# Mutating a minibinder against a Planctomycetia DUF559 protein

The surface this binder covers on its target, a DUF559 domain-containing protein from a Planctomycetia bacterium, has two kinds of chemistry. Helices present tryptophan, phenylalanine and leucine among charged side chains, while the neighboring loops are rich in arginine and lysine. All structures and binding outcomes described here are computed, and none comes from an experiment.

Target sequence: MKYSKLPRPPKSACQLARNLRNNMTESEWKLWGHIRRKQLGVRFKRQVPIGNYIVDFFALEIGLVVEVDGSQHFSEKGEQKDKIRSNFLQDYGIKIARYANLEIFENIDGVVKDLVQIVNNMRTNEKSSPKLGRI

Starting binder, 77 residues: MRLLTFYLVRFVNRHRGSRDWIISAKRDRGDDDDDDDDGDMFSVTVRADGKSNSFYFQREEDRLLFLRLARLAIAAQ

The predicted pose of the binder on its target:
């Protein structure tokens, strides 16, 4: 397994995740339209609780989180919160791909191309490497 | 809808004066074998000058409204 066993989320995170799945943003819907149904070669789940965080999209098979940010998330305050969240996920061995709303709406082809490369790279490395969690 | 309308107008303005506008609509069925992906999605794609932008909706009536907005925005060129 390429990443560590994830912590069990609290019930409050699970409930919020259910609400978010019913109320996804417009940019999240657009990205989901391009990654659903294993379109990139792996199954993504949406609005997934991991610890106290809820991630937009998660490919459990390879340990990949994909997230969509608004333009406000590029402020220094938003960047610090994103760093703390990213460090938490990275401590479990999860890779994170993050895209701005502008990229989703005005360069979705570039986003999809980037994600395909990430997925293929992670799948190739997983198949060719011993799984660390077997030790 | 406000975010989608913003990006629609940006796309239309970027391609102002185009003579080859195409608007298309698609229904993407869900995956019956995946509880997280069992619903249909609806889309509108706006194309001009070899470029396109796609907009996605959970409900068909929202897609129909957006189609009308896209046609109006292009006609106002």
């Amino acid at each position: 397994m390429k990443y560590s066993k994830l912590p069990r989320p609290p019930k409050s995170a699970c409930q919020l995740a259910r609400n978010l799945r019913n109320n996804m943003t417009e940019s999240e819907w657009k990205l989901w339209g391009h990654i659903r149904r294993k379109q990139l070669g792996v199954r993504f789940k949406r609005q997934v609780p991991i610890g106290n965080y809820i991630v937009d999209f998660f490919a459990l098979e390879i340990g990949l989180v994909v997230e969509v940010d608004g333009s406000q998330h590029f402020s220094e305050k938003g960047e610090q919160k994103d760093k703390i969240r990213s460090n938490f996920l990275q401590d479990y061995g999860i890779k994170i791909a993050r895209y701005a709303n502008l990229e989703i709406f005005e360069n979705i082809d570039g986003v999809v191309k980037d994600l395909v490369q990430i997925v293929n790279n992670m799948r190739t490395n997983e198949k060719s490497s011993p799984k660390l969690g077997r030790i | 809808m406000r975010l989608l309308t913003f990006y629609l107008v940006r796309f239309v303005n970027r391609h102002r004066g185009s003579r080859d506008w195409i608007i298309s609509a698609k229904r993407d069925r869900g995956d019956d074998d995946d509880d997280d992906d069992d619903g249909d999605m609806f889309s509108v794609t706006v194309r001009a000058d070899g470029k396109s932008n796609s907009f996605y909706f959970q409900r068909e009536e929202d897609r129909l409204l957006f189609l009308r907005l896209a046609r109006l925005a292009i006609a106002a060129q």

In the starting model, the binder's N-terminus and first helix lie against target E26, L102, F105 and E106. Its second and third strands cover the target helix bearing W29, K30 and H34, and an aspartate-rich loop runs past target R36, R37, R43, K45 and R46. Each variant is made from the baseline, meaning the best design so far, and is compared with it. Mutated positions always belong to the binder.

## 1. R to P at position 29

Binder R29 sits in a loop and forms a backbone hydrogen bond with target R37. Proline here is computed to be favorable and enters the baseline.

P29 keeps that bond and adds a backbone bond to target R36. Proline restricts the backbone, so it may hold the loop in a suitable shape. It also removes a positive charge near the target's arginines, which could ease repulsion.

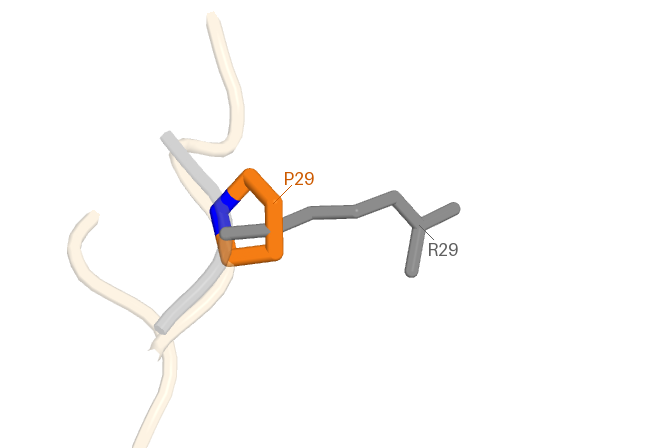
R to P at position 29, with the old side chain gray and the new one orange; target residues, blue in close-ups, are too distant to appear here. Each close-up shows one of several predicted models, with close polar atoms joined by dashes; a bond that most other predictions lack is treated as absent in the text.

## 2. L to A at position 4

In the first helix, L4 rests against target E26 and F105, and its backbone hydrogen-bonds to E26. The mutation to alanine is predicted to strengthen binding and is carried forward.

A4 retains the bond and the packing with E26 but no longer reaches F105. Alanine's strong helix preference and small size may let the start of the helix settle more comfortably against E26.

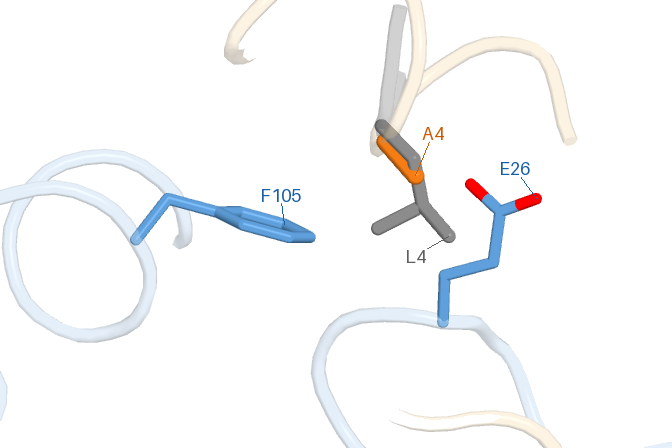
L to A at position 4, with target E26 and F105.

## 3. M to L at position 41 and S to D at position 54

M41, on the second strand, touches target W29, W32, G33 and R36. S54, on the third, makes a backbone hydrogen bond to target K30. Together the mutations give a predicted gain, and both join the baseline.

L41 contacts only W29 and R36. D54 keeps the backbone bond and adds a salt bridge to K30 and a hydrogen bond to target H34, while binder D28 gains a salt bridge to target R37. The added polar contacts are a plausible explanation, but neither mutation is tested alone.

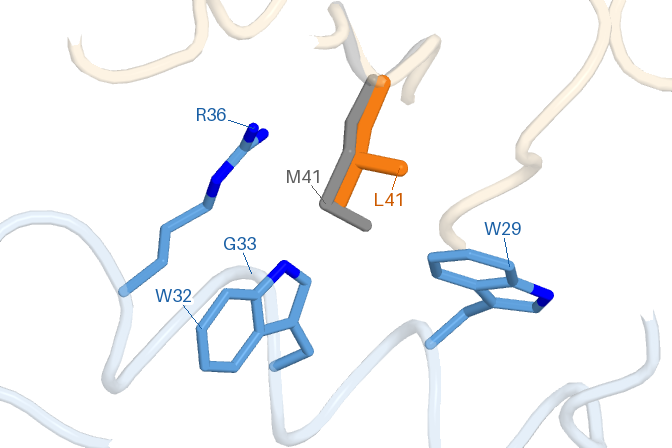
M to L at position 41, with target W29, W32, G33 and R36.

## 4. G to A at position 39

Loop residue G39 bonds through its backbone to target R36. The calculation is essentially indifferent to alanine, so glycine stays.

A39 makes the same bond. Binder P29, G30 and D36 gain backbone bonds to the target, while D28 and D31 lose contacts with target R37. The loop seems able to accommodate a methyl group by trading interactions.

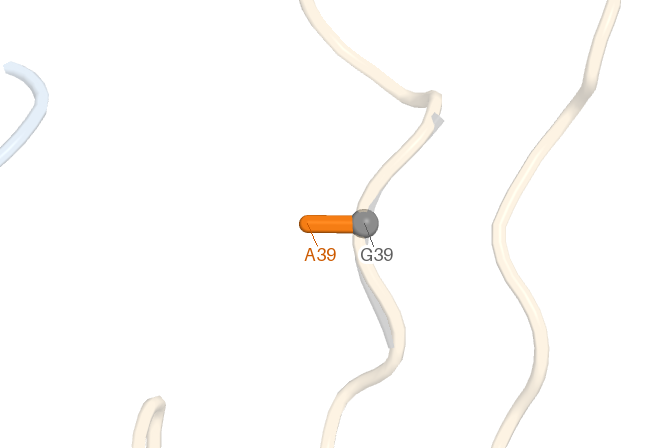
G to A at position 39, with no target residue near enough to draw.

## 5. Q to I at position 58

Q58 lies in a loop against target W29. Isoleucine brings no clear predicted change and is not kept.

I58 also packs against W29. Either side chain apparently supplies enough surface for the ring, with little to gain from extra hydrophobicity.

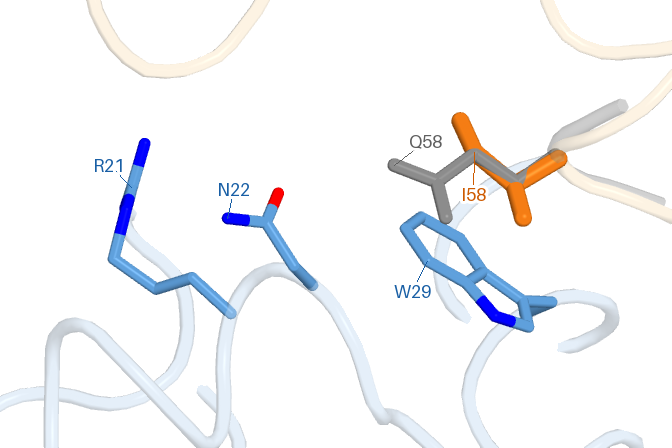
Q to I at position 58, with target R21, N22 and W29.

## 6. R to F at position 14

From the first helix, R14 forms a salt bridge with target E106. Phenylalanine is computed to be about neutral, leaving the baseline as it is.

F14 has no persistent contact with the target. The lost bridge may be dispensable because binder R10 also pairs with E106.

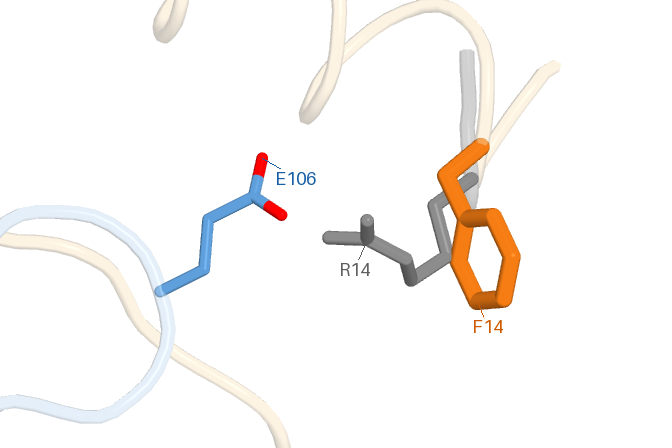
R to F at position 14, with target E106.

## 7. D to N at position 28

D28, on the first strand, has salt bridges to target R36 and R37 and a backbone hydrogen bond to R36. Asparagine is expected neither to help nor to hurt, and D28 remains.

The neutral N28 keeps only the backbone bond. Binder D31 loses its packing with target R37, and binder D36 its bridge to target K45. New backbone bonds from binder G30 and D36 to target R37 and R46, respectively, may compensate.

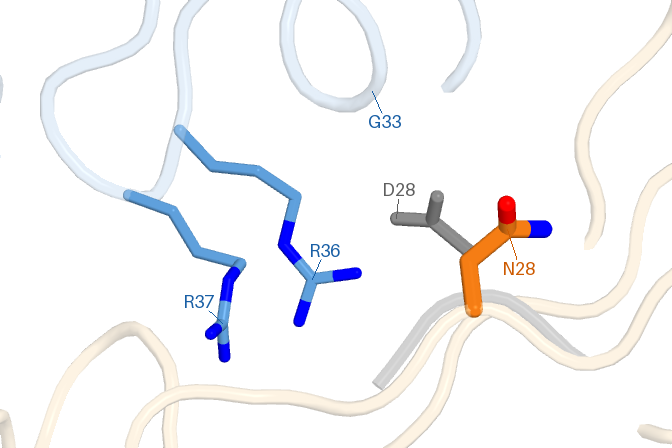
D to N at position 28, with target G33, R36 and R37.

## 8. N to D at position 13 and N to P at position 53

N13, in the first helix, has no lasting target contact. N53, on the third strand, hydrogen-bonds to target K30 and to the backbone of target F105. Predicted binding is about the same with both mutations, and neither is adopted.

D13 is likewise unengaged, and P53 only grazes F105. The hydrogen bonds of N53 therefore appear inessential, although opposing effects of the two mutations cannot be excluded.

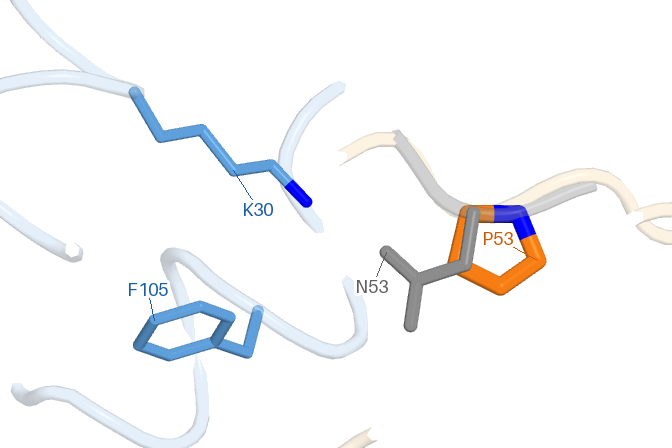
N to P at position 53, with target K30 and F105.

## 9. L to N at position 3

Near the start of the first helix, L3 packs against target E26 and F105 and makes a backbone hydrogen bond to E26. The calculation places asparagine level with the baseline, which keeps leucine.

N3 preserves the backbone bond and the F105 contact. Packing against E26 is lost at binder positions 3 and 4, and binder Y7 no longer touches target N101. A hydrophobic side chain seems optional here as long as the helix stays seated.

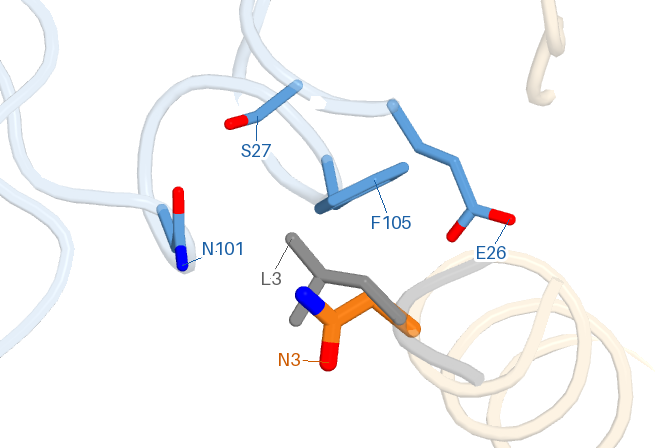
L to N at position 3, with target E26, S27, N101 and F105.

## 10. D to H at position 36

Binder D36, in the acidic loop, forms a salt bridge with target K45. Histidine yields neither a predicted gain nor a loss and is set aside.

H36 packs against K45 instead. Binder D28 and D37 lose bonds to target R37 and binder Y7 leaves target N101, while binder P29 gains a backbone bond to target R36. The new contacts may offset those that go.

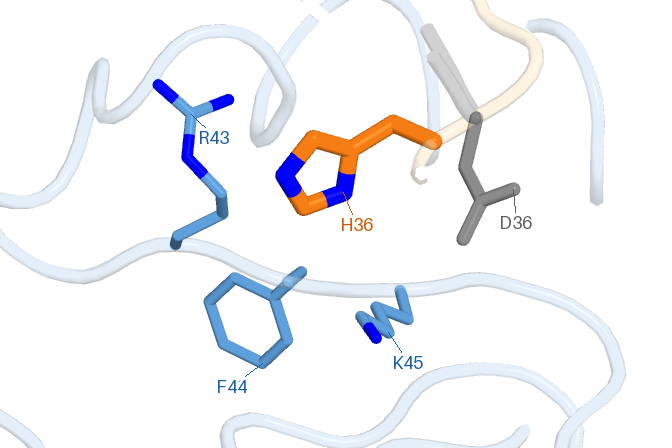
D to H at position 36, with target R43, F44 and K45.

## 11. D to E at position 54

D54 holds target K30 through a backbone bond and a salt bridge, and hydrogen-bonds to target H34. Lengthening it to glutamate leaves computed binding about unchanged, so aspartate stays.

E54 keeps both hydrogen bonds but loses the salt bridge, and binder D31 comes away from target R37. This suggests that the K30 bridge alone does not account for the predicted gain in variant 3.

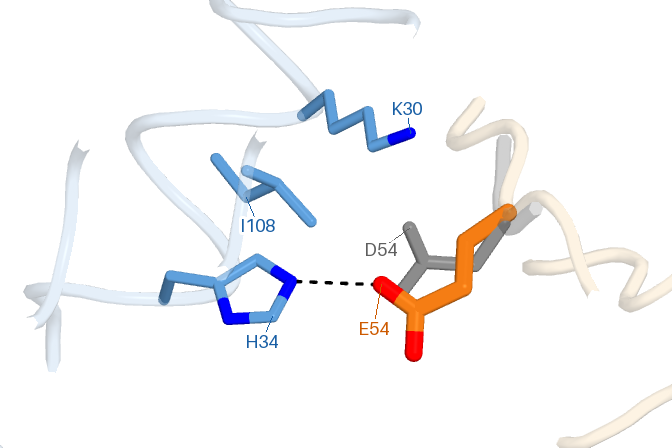
D to E at position 54, with target K30, H34 and I108.

## 12. L to I at position 3 and F to Y at position 55

L3 in the first helix and F55 on the third strand both touch target F105, and L3 also packs against and bonds to target E26. The pair is strongly disfavored by the calculation and is discarded.

I3 retains only packing with E26, and Y55 has no stable target contact. Binder positions 1, 3 and 4 all lose their backbone bonds to E26. Binder F6 now meets E26 and F105, and binder R10 meets F105, suggesting that the helix has shifted. Isoleucine's branch near the backbone could disturb the helix, or tyrosine's hydroxyl could fit poorly in a nonpolar space. This variant cannot separate the two.

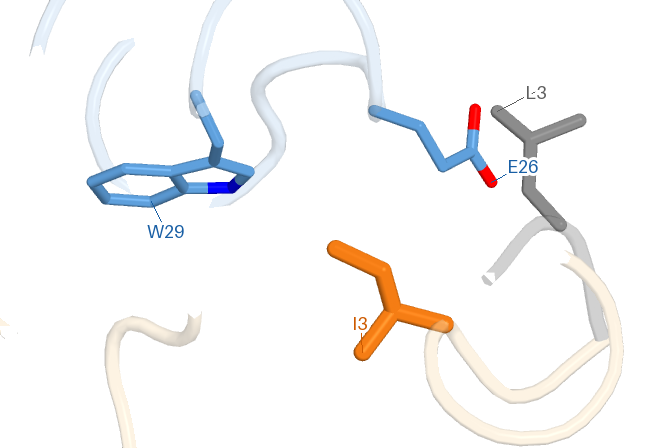
L to I at position 3, with the old binder overlaid on the new pose and target E26 and W29 shown.

## 13. D to N at position 34

Binder D34, in the acidic loop, lies against target R43 and forms salt bridges with R43 and K45. Asparagine makes little difference to the prediction and is not retained.

N34 still packs against R43, without the bridges. With so many aspartates nearby, the loop probably remains negative enough to complement this basic patch.

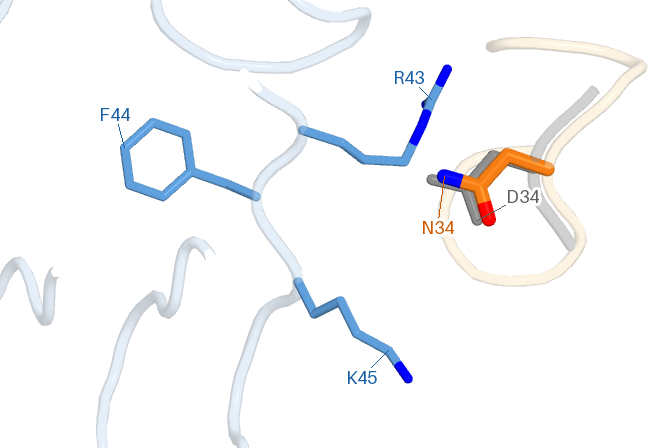
D to N at position 34, with target R43, F44 and K45.

## 14. D to Y at positions 34 and 37

Binder D34 pairs with target R43 and K45. Binder D37 packs against target W32 and R36, forms a salt bridge with R36 and hydrogen-bonds to the backbone of target R37. The double mutation is computed to be roughly neutral, and the baseline stands.

Y34 merely brushes K45, and Y37 finds no steady partner. Binder D28 and D36 also lose bridges, although binder D38 gains one to target R46 and P29 gains a backbone bond to target R36. The contacts do not readily explain why so much loss costs so little.

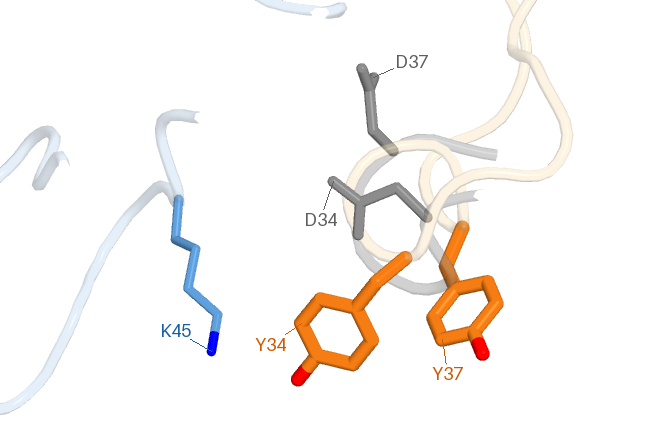
D to Y at positions 34 and 37, with the old binder overlaid on the new pose and target K45 shown.

## 15. R to H at position 14 and D to E at position 31

Helix residue R14 pairs with target E106, while loop residue D31 rests on target R37 and pairs with target R43. No appreciable change in binding is predicted, and neither mutation is carried forward.

H14 makes no sustained contact, echoing variant 6. E31 reproduces the aspartate's interactions, though binder D34 stops packing against R43. The loop presumably has enough slack for a longer acid.

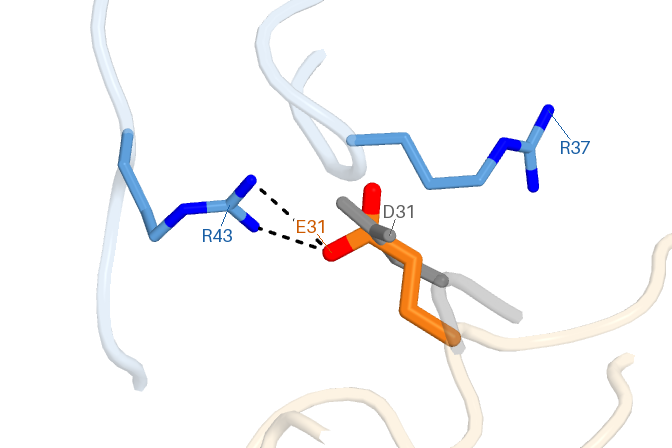
D to E at position 31, with target R37 and R43.

## 16. Y to I at position 7 and N to D at position 53

Y7 extends from the first helix across target N101, L102, F105 and E106. N53 hydrogen-bonds to target K30 and the F105 backbone. The result is a large predicted loss, and the baseline keeps both original residues.

I7 reaches only F105, D53 exchanges the hydrogen bonds for a salt bridge to K30, and binder R14 loses its bridge to E106. Since earlier variants tolerate losing the bonds of N53 and R14, removal of the broad aromatic ring is the likelier cause. A penalty for charge at position 53 remains possible.

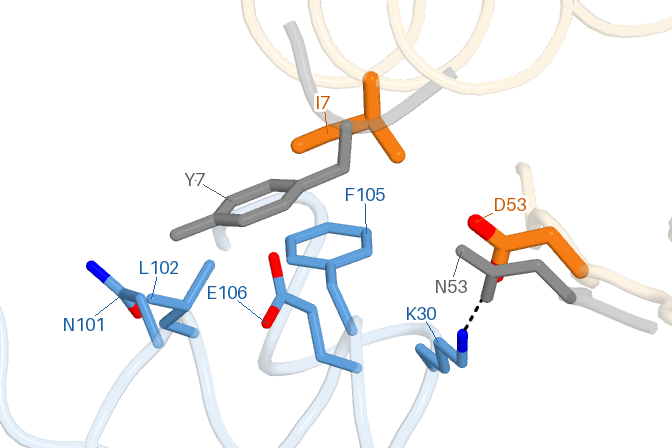
Y to I at position 7 and N to D at position 53, with target K30, N101, L102, F105 and E106.

## 17. D to N at position 28 and L to V at position 41

D28 engages target R36 and R37 from the first strand, and L41 touches target W29 and R36 from the second. The calculation has no clear preference for this variant, so it is not adopted.

V41 keeps leucine's partners, suggesting that a smaller aliphatic group suffices. N28 has only a glancing contact with R36. Hydrogen bonds gained by binder P29, G30 and D36 may balance those lost by binder D37 and G39.

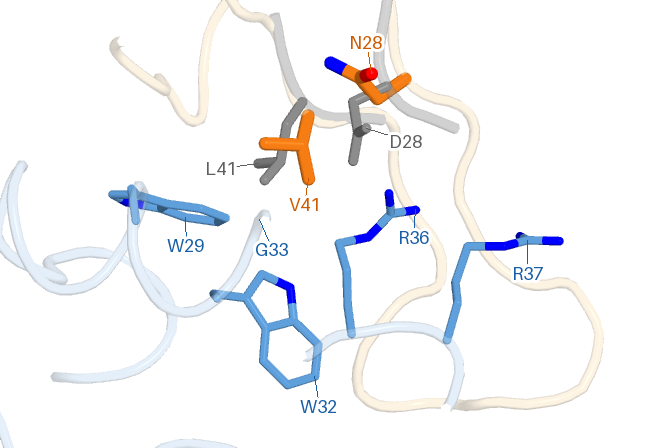
D to N at position 28 and L to V at position 41, with target W29, W32, G33, R36 and R37.

## 18. D to M at position 34

In the baseline, binder D34 packs against target R43 and pairs its charge with R43 and K45. Methionine is expected to leave binding much the same and is not kept.

M34 retains just the packing. Binder D33 and D37 gain salt bridges to target R43 and R21, respectively, while binder D28 and D36 lose bridges and D37 leaves target W32. Neighboring aspartates appear able to change partners and stand in for the missing charge.

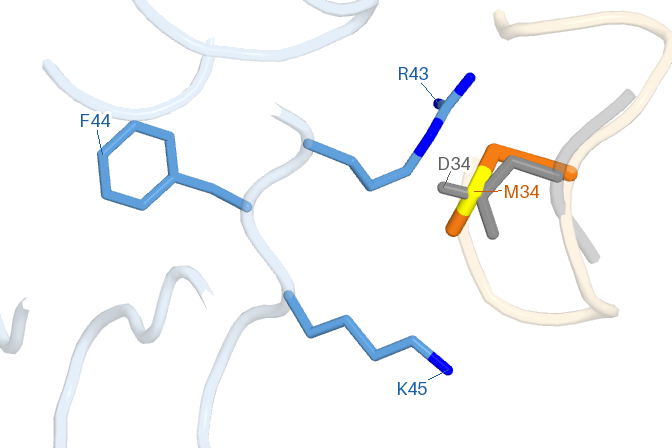
D to M at position 34, with target R43, F44 and K45.

## The best design and what the target favors

Final binder: MRLATFYLVRFVNRHRGSRDWIISAKRDPGDDDDDDDDGDLFSVTVRADGKSNDFYFQREEDRLLFLRLARLAIAAQ

The best design is variant 3, which carries L to A at position 4, R to P at position 29, M to L at position 41 and S to D at position 54. It shows a large predicted gain over the start, and its interface is modelled with confidence.

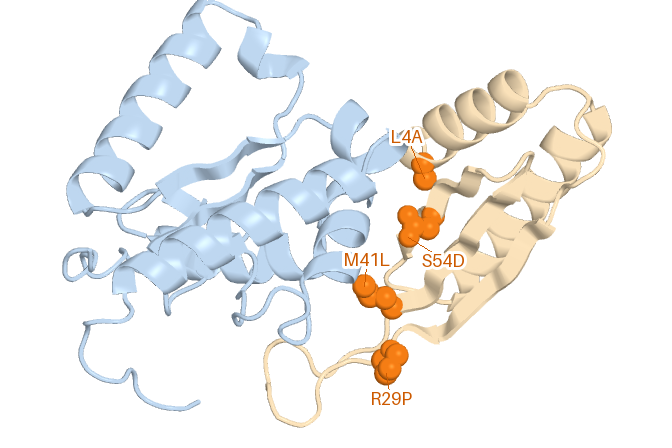
The whole final complex, with the target pale blue, the binder pale orange and side chains that differ from the start as orange spheres.

The predictions favor a binder helix whose N-terminal backbone, at positions 1, 3 and 4, hydrogen-bonds to target E26, with alanine preferred to leucine at position 4. They also favor keeping the aromatic binder residues Y7 and F55 against the patch around target F105. Both large losses disturb this region, so the combinations to avoid are I3 with Y55 and I7 with D53, although no single mutation can be blamed.

Along the target's W29 helix, the favored arrangement has an aliphatic side chain at binder position 41, where leucine or valine serves, and an acid at position 54 near target K30 and H34. Binder Y56 also covers this helix, but its requirements are untested.

Beside the target's basic loops, the predictions prefer proline to arginine at binder position 29. The acidic stretch that follows tolerates polar, aromatic and aliphatic replacements at the positions tried, none with a predicted benefit. This surface appears suited to an acidic loop overall, without depending on any of the individual salt bridges tested.